The target is a DUF4252 domain-containing protein from Bacteroides.

Target sequence: MKTTKKYPVWGVLMLCSLFFLAGCNSDGKLRESLTEYVNDMKHQYFPSGKFVFDENVTDMNFGKITIEMLSGLRDEGLITYTVLENQGSIYAVDVNITEEGLKYAKKVDENLYSVSLHTEKIDKILEKEFNEDTGIGLCHYSTVYDEVTPFGKIIMGIKSGDVCNEKTNKTVKKIDGVWQAEWPSWKEQKKEK

Starting minibinder: MKELTKELLEAVKEYVDENGYNPDPKEFIEEVLKDYGIEDEEDIYSVYFIVSYMLLLIARQRR

Computed backbone of the complex, before any changes:
Amino acid sequence: MKTTKKYPVWGVLMLCSLFFLAGCNSDGKLRESLTEYVNDMKHQYFPSGKFVFDENVTDMNFGKITIEMLSGLRDEGLITYTVLENQGSIYAVDVNITEEGLKYAKKVDENLYSVSLHTEKIDKILEKEFNEDTGIGLCHYSTVYDEVTPFGKIIMGIKSGDVCNEKTNKTVKKIDGVWQAEWPSWKEQKKEK
Amino acid sequence: MKELTKELLEAVKEYVDENGYNPDPKEFIEEVLKDYGIEDEEDIYSVYFIVSYMLLLIARQRR
Repeated sequence: MKTTKKYPVWGVLMLCSLFFLAGCNSDGKLRESLTEYVNDMKHQYFPSGKFVFDENVTDMNFGKITIEMLSGLRDEGLITYTVLENQGSIYAVDVNITEEGLKYAKKVDENLYSVSLHTEKIDKILEKEFNEDTGIGLCHYSTVYDEVTPFGKIIMGIKSGDVCNEKTNKTVKKIDGVWQAEWPSWKEQKKEK
Repeated sequence: MKELTKELLEAVKEYVDENGYNPDPKEFIEEVLKDYGIEDEEDIYSVYFIVSYMLLLIARQRR
């Protein structure tokens, strides 16, 4: 009577699972630092009060796009505005941010706000050019838009999950055995000014 | 503001060509205000919006 020769399939699955877990752990800190980097200091300014521009600027369709953006924000209940008397091609409005719009806005001056459009999320780590001898490297990655606000939807015409950068890069540094975006030095320098 | 809007668009395009996209354009905006001698509060805030919006539009287009 011959014994059966069956290989335990779960032994192969365990090896695949261990390999997958090890890969995820090695990138977690890198992704976290890149996420902090790409979301640093994003500002879209927005006035509360008089806003003027030349509606006849056709380059990039700027005049038309700006009027459509104002109408879109109003239709979503984020702003109100009154058209003031125009002088030739000067389009002038008196803009107010509504209570709903203020949920996405931070006051930065008397009649000026910074509105939140979106966050950015790391999609894929594409290439790692990491030098273990120097502890310095370059990380290539992609990003997508995330946490898109009503302002971001209308001003940019985006939604969460849309591609932000198909491929970009950032210098990285090995700190305490962990590869991280080389971010603190340039950020510290900017905030000192 | 009549001719300024067009000049701002050209200035922003040149800025992006030389410096890339800058998500915190405050220093550039303040330089523009100084160069154009813009001191009226309403025009100052219009420039803040126009420049930041133009930067956003150009960055989206160039990705």

Every structure and binding outcome here is a computer prediction, not a measurement.

## E27D and Y45F

The first mutant changes the binder's Glu27, which has no lasting target contact, and its Tyr45, which hydrogen-bonds to target Asp109 and rests against Asp109, Asn111 and Leu112. The predicted effect on binding, judged against the starting design, is a reduction. Phe45 keeps the packing but has no hydroxyl for the hydrogen bond. That is a plausible cause, though E27D may contribute. The starting design remains the incumbent, the best so far.

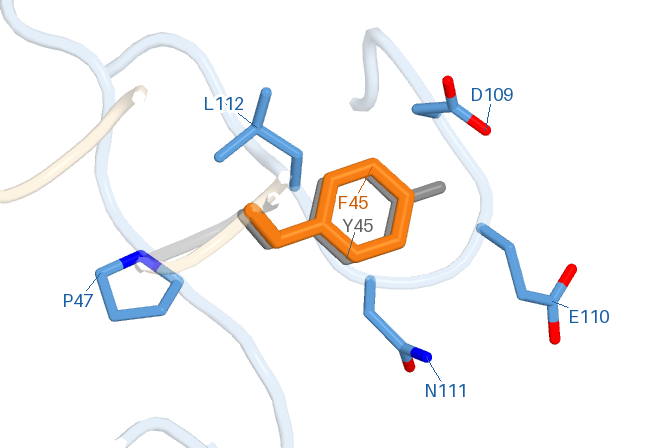
Binder Y45F near target Asp109, Asn111 and Leu112, with the old side chain gray, the new one orange and target residues blue. Only one of the repeated predictions is pictured each time, with dashes for its possible hydrogen bonds; the text counts only contacts that most of the models share.

## K2Y and F49V

Binder Lys2 touches target Ile90, while Phe49, on helix 3, nestles among the target's Phe46, Pro47, Phe51 and Met69. In the model, this mutant behaves as a severely compromised binder. It finds no reliable placement on the target. Valine is probably too small for that hydrophobic pocket, but the two substitutions cannot be separated.

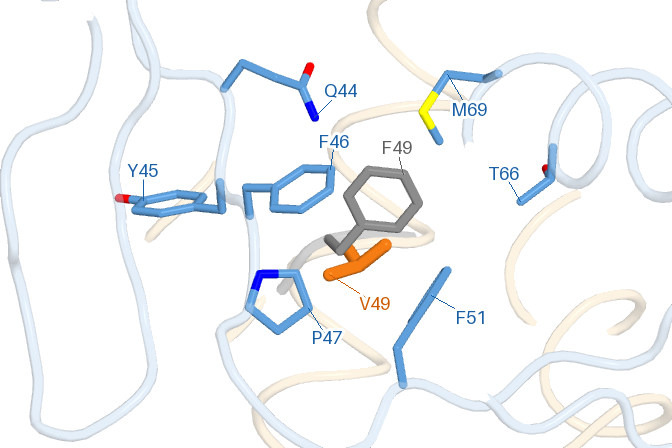
F49V overlaid on the earlier design's pose, near target Phe46, Pro47, Phe51 and Met69.

## F49L

Here the same pocket-filling Phe49 changes alone, to leucine. Introducing F49L is predicted to lower binding sharply. No convincing complex forms, which suggests that the pocket needs the size and flat shape of a ring as well as a greasy surface.

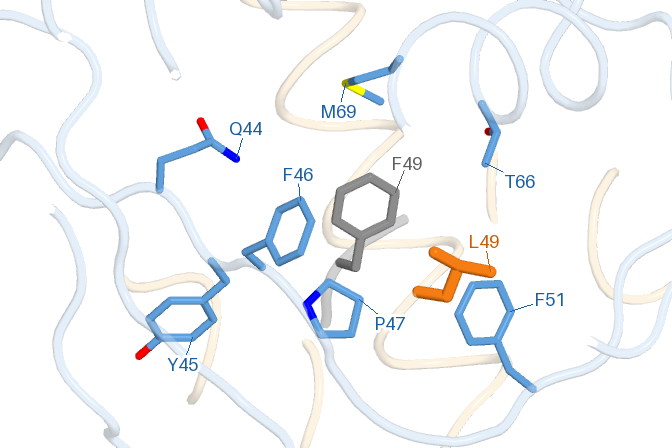
F49L with target Phe46, Pro47, Phe51 and Met69.

## Y53F and I58M

Further along helix 3, binder Tyr53 lies against target Phe62, Thr66, Met69 and Ile155, and binder Ile58 meets target Met60. Set against the incumbent, the mutant is computed to bind far more weakly. Met58 still meets Met60, but Phe53 no longer reaches Ile155, and binder Glu42 loses its salt bridge to target Lys50. The missing hydroxyl may matter, although I58M could share the blame.

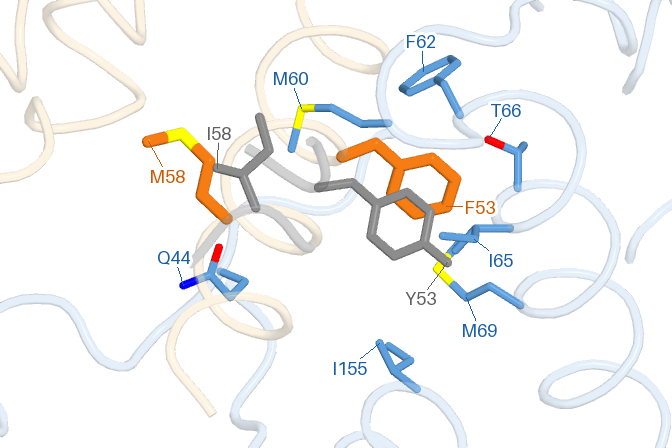
Y53F and I58M with target Met60, Phe62, Thr66 and Ile155.

## Y53N

Asparagine replaces the binder's Tyr53, whose side chain spans target Phe62, Thr66, Met69 and Ile155. One would expect this mutant to bind much more weakly than the incumbent. The model cannot place it with confidence. Asparagine is polar, like the tip of tyrosine, but is probably too short to cover this surface.

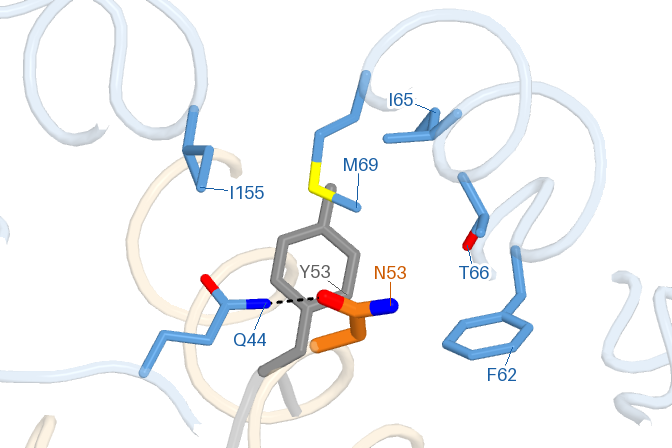
Y53N with target Phe62, Thr66, Met69 and Ile155.

## F49Y

This substitution adds a hydroxyl to binder Phe49, the ring held by target Phe46, Pro47, Phe51 and Met69. After F49Y, the binder is predicted to hold on far more loosely than the incumbent. No dependable bound arrangement emerges. The pocket likely offers the hydroxyl too little room, or no partner to compensate for burying it.

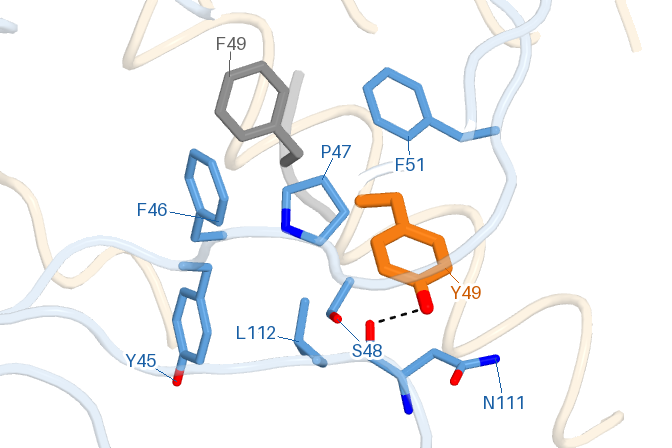
F49Y with target Phe46, Pro47, Phe51 and Leu112.

## Y53L

Leucine now stands in for binder Tyr53, beside the target's Phe62 helix and Ile155. The computed effect on binding, relative to the incumbent, is a large reduction. Leu53 retains Phe62, Thr66 and Met69 but misses Ile155, and the binder's polar links to target Lys50 and Asp109 disappear. New contacts with target Trp186 do not compensate. Hydrophobic packing alone seems insufficient at position 53.

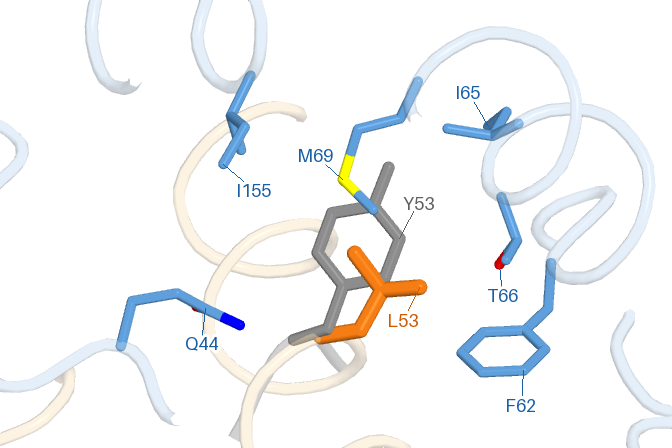
Y53L with target Phe62, Thr66, Met69 and Ile155.

## Y48F

Binder Tyr48, on helix 3, leans against the target's Tyr45 and Leu112. Mutant Y48F behaves as an improved binder in the model and becomes the incumbent. Phe48 keeps both partners, while binder Tyr53 loses touch with target Met69, so the contacts do not explain the gain. Perhaps a hydroxyl without a partner is costly to pull out of water here.

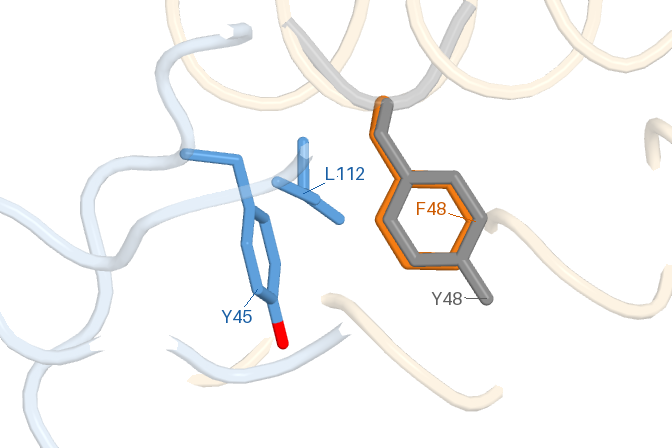
Y48F with target Tyr45 and Leu112.

## K6E and N22E

With Phe48 carried forward, glutamates replace binder Lys6, which only grazes target Val57, and Asn22, a loop residue with no regular partner. Introducing the pair is predicted to lower binding greatly. Glu6 settles against Val57, but the binder shifts, losing its hydrogen bond to target Asp54 and its salt bridge to Lys50. Extra negative charge may sit poorly near the target's Asp54 and Asp59, though neither substitution is tested alone.

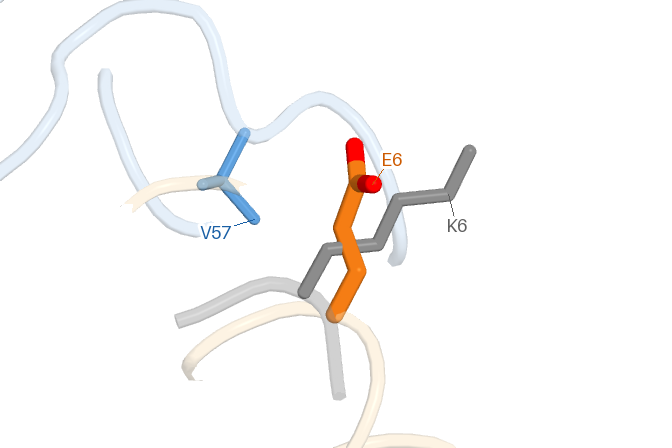
K6E with target Val57.

## R60M

Binder Arg60, late in helix 3, lies against target Met156 and hydrogen-bonds to its backbone. Between R60M and the incumbent, the mutant is the weaker predicted binder. Methionine preserves the packing, but its side chain cannot donate a hydrogen bond, which probably accounts for the loss.

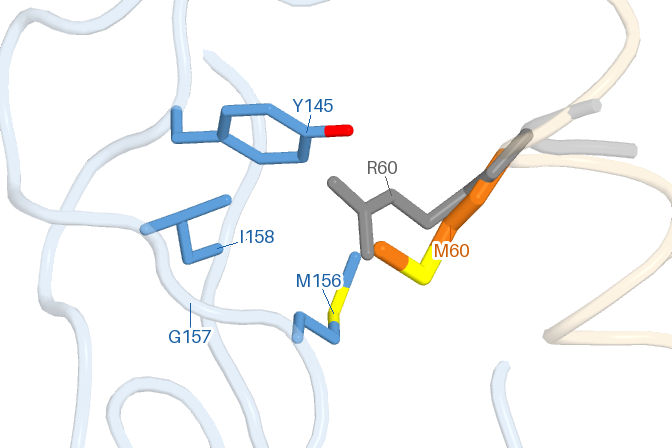
R60M with target Tyr145, Met156 and Ile158.

## I58A

This substitution trims binder Ile58, which rests on target Met60. One would expect the mutant to bind far more weakly than the incumbent. Ala58 makes no lasting contact, the binder moves, and its Thr5 leaves target Asp54 and Phe62. Isoleucine's bulk may help hold the whole binder in register.

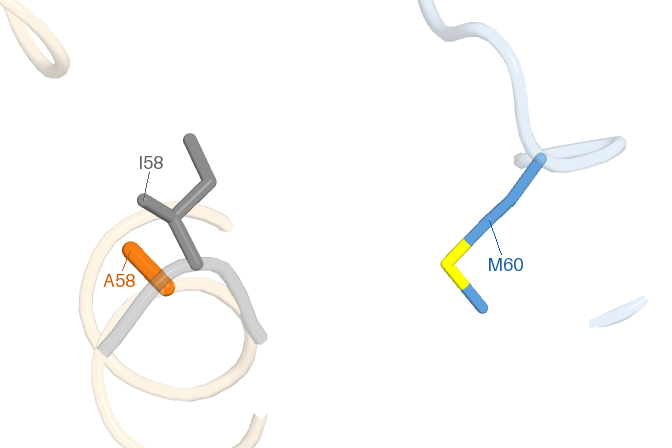
I58A with target Met60.

## F49I

In the incumbent, binder Phe49 touches target Phe46, Pro47, Phe51, Thr66 and Met69. After F49I, the modelled grip is much looser. The complex has no well-defined geometry. As with valine and leucine, a branched side chain apparently cannot imitate the ring.

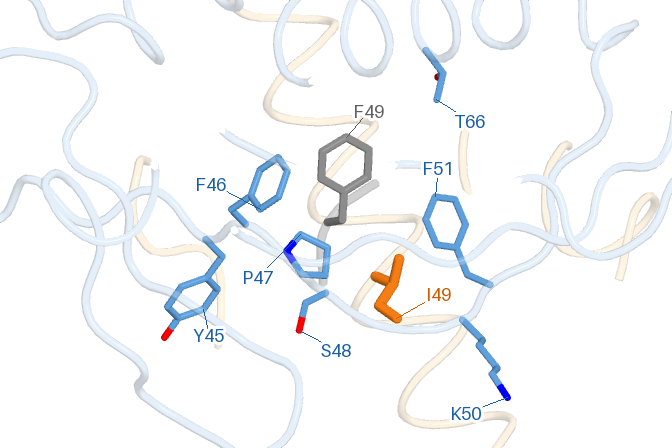
F49I with target Phe46, Pro47, Phe51 and Thr66.

## L9N and F49Y

Tyrosine again replaces the pocket residue Phe49, while asparagine replaces binder Leu9, which touches target Asp59 from helix 1. The predicted effect on binding is a steep drop from the incumbent. The binder docks differently, with neither new residue steadily engaging the target. F49Y is damaging alone, so this says little about L9N.

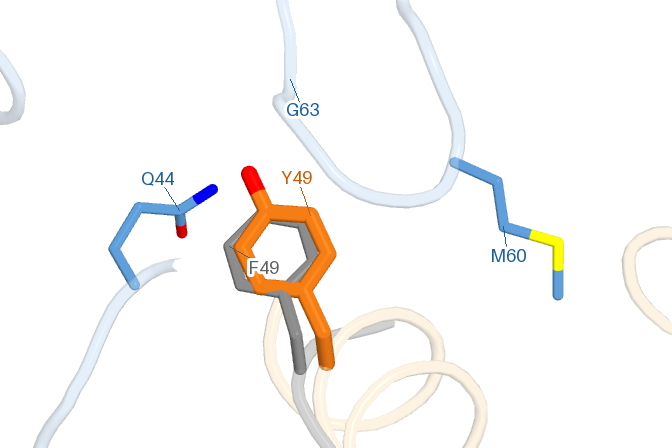
F49Y with the old binder overlaid on the new pose, near target Gln44, Met60 and Gly63.

## E41D and Y53V

Binder Glu41 sits near the similarly charged target Glu110, and binder Tyr53 now covers target Phe62, Thr66 and Ile155. The double mutant behaves as a badly weakened binder in the model. Asp41 no longer lingers near Glu110, but Val53 keeps only Phe62 and the binder slips. Lost reach at position 53 plausibly outweighs any relief of repulsion.

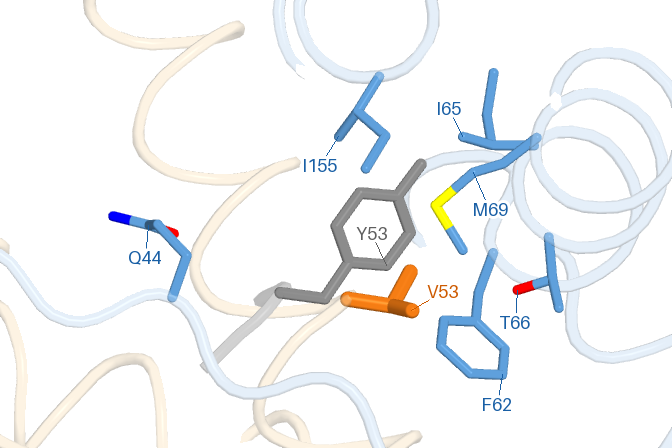
Y53V with target Phe62, Thr66 and Ile155.

## V51I and Y53L

Binder Val51 has no consistent target partner, unlike Tyr53 with its contacts to Phe62, Thr66 and Ile155. Introducing V51I and Y53L is computed to lower binding substantially. Ile51 stays unengaged, Leu53 touches only Phe62, and binder Thr5 loses its hold on target Asp54. This echoes Y53L alone, with no sign of rescue by V51I.

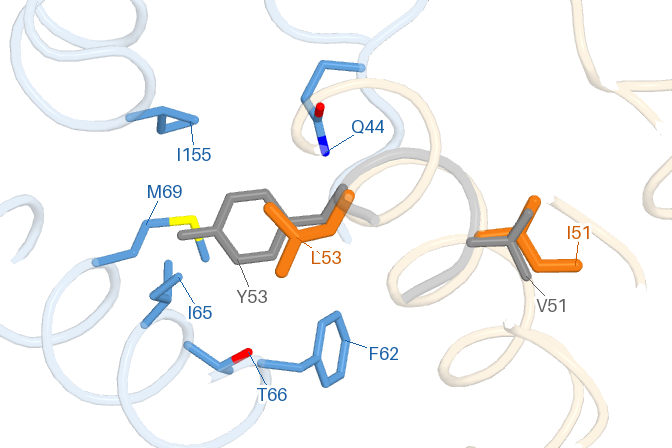
Y53L and V51I with target Phe62, Thr66 and Ile155.

## L9A

Binder Leu9, next to target Asp59, shrinks to alanine. Compared with the incumbent, the mutant is predicted to bind far more weakly. Ala9 falls out of contact and the binder repositions, parting its Met1 from target Val52 and its Thr5 from target Asp54. Leucine likely braces helix 1 against this stretch of the target.

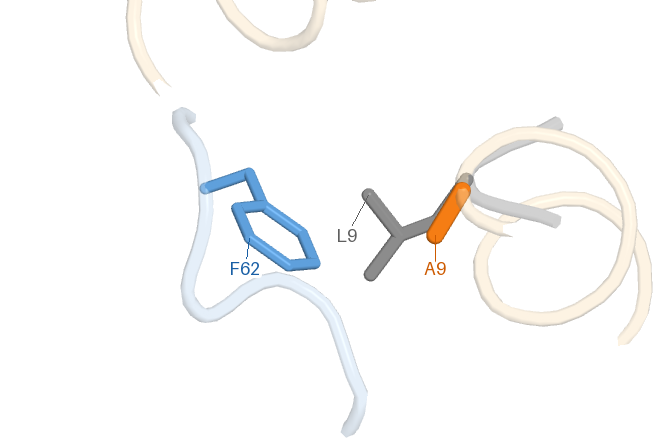
L9A with the old binder overlaid on the new pose, near target Phe62.

## P23R and E42I

The binder's loop residue Pro23 shares a backbone hydrogen bond with target His43, and its Glu42 forms the salt bridge to target Lys50. One would expect this mutant to bind more tightly than the incumbent, and both substitutions carry forward.

Arg23 now touches target Pro184, while Ile42 lies against Lys50 and Phe51. Binder Asn22 gains target Tyr37 and Val38, although Thr5 loses its hydrogen bond to Asp54. The added packing may outweigh the lost polar links, but neither substitution can be credited alone.

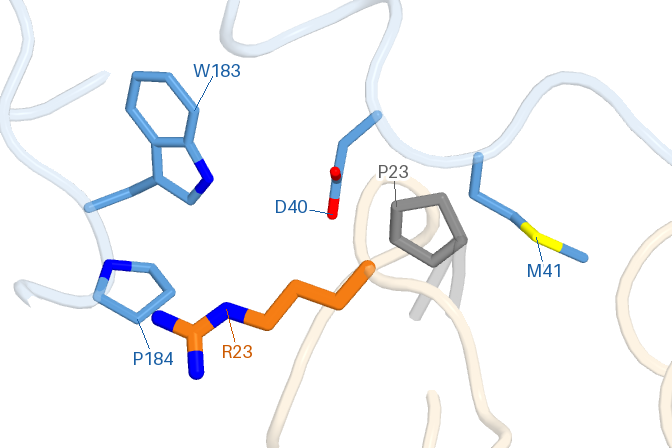
P23R with target Asp40, Met41, Trp183 and Pro184.

## Y53R

In the new incumbent, binder Tyr53 touches target Gln44, Phe62, Ile65, Thr66 and Met69, and its backbone hydrogen-bonds to Gln44. After Y53R, the binder is predicted to hold on more tightly, so the substitution stays. Arg53 gives up much of that packing but keeps Met69 and hydrogen-bonds to Thr66. Arginine and tyrosine both combine long reach with a polar tip, which may be what phenylalanine, leucine, valine and asparagine lack.

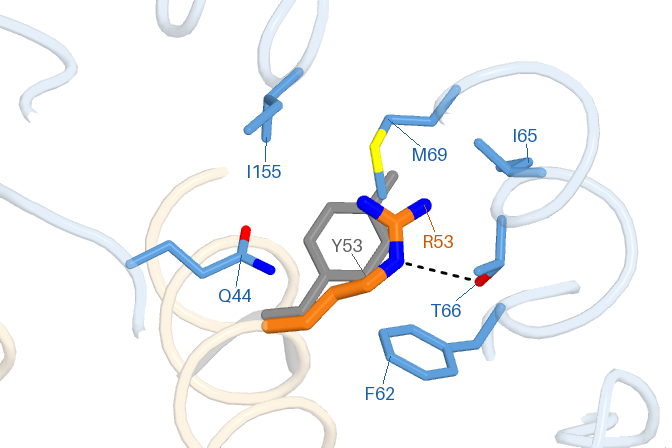
Y53R with target Gln44, Phe62, Thr66 and Met69.

## What this target wants

The best design combines P23R, E42I, Y48F and Y53R. It has a confidently modelled interface and is predicted to bind far better than the start.

Final sequence: MKELTKELLEAVKEYVDENGYNRDPKEFIEEVLKDYGIEDEIDIYSVFFIVSRMLLLIARQRR

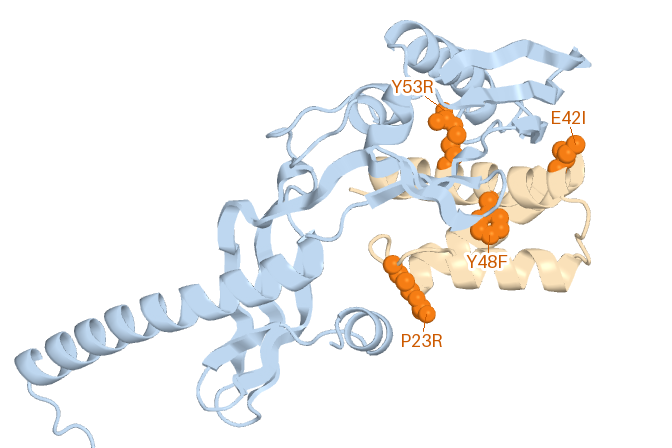
The final complex, with the target pale blue, the binder pale orange and side chains that differ from the start as orange spheres.

The predictions favor an interface built on binder helix 3, with phenylalanine at 49 in the pocket of target Phe46, Pro47, Phe51 and Met69. Position 53 prefers a long side chain with a polar end, best of those tried being arginine, which reaches target Thr66. Phenylalanine is favored over tyrosine at 48, while tyrosine at 45 seems worth keeping for its bond to target Asp109.

Around that core, the models favor the hydrophobic bulk of binder Leu9 and Ile58 against the target's Val57 to Met60 loop, and binder Arg60 for the backbone of target Met156. Arg23 and Ile42 are supported as a pair.

The predictions argue against aliphatic residues or tyrosine at 49, short or purely hydrophobic residues at 53, alanine at 9 or 58, methionine at 60, and paired glutamates at 6 and 22.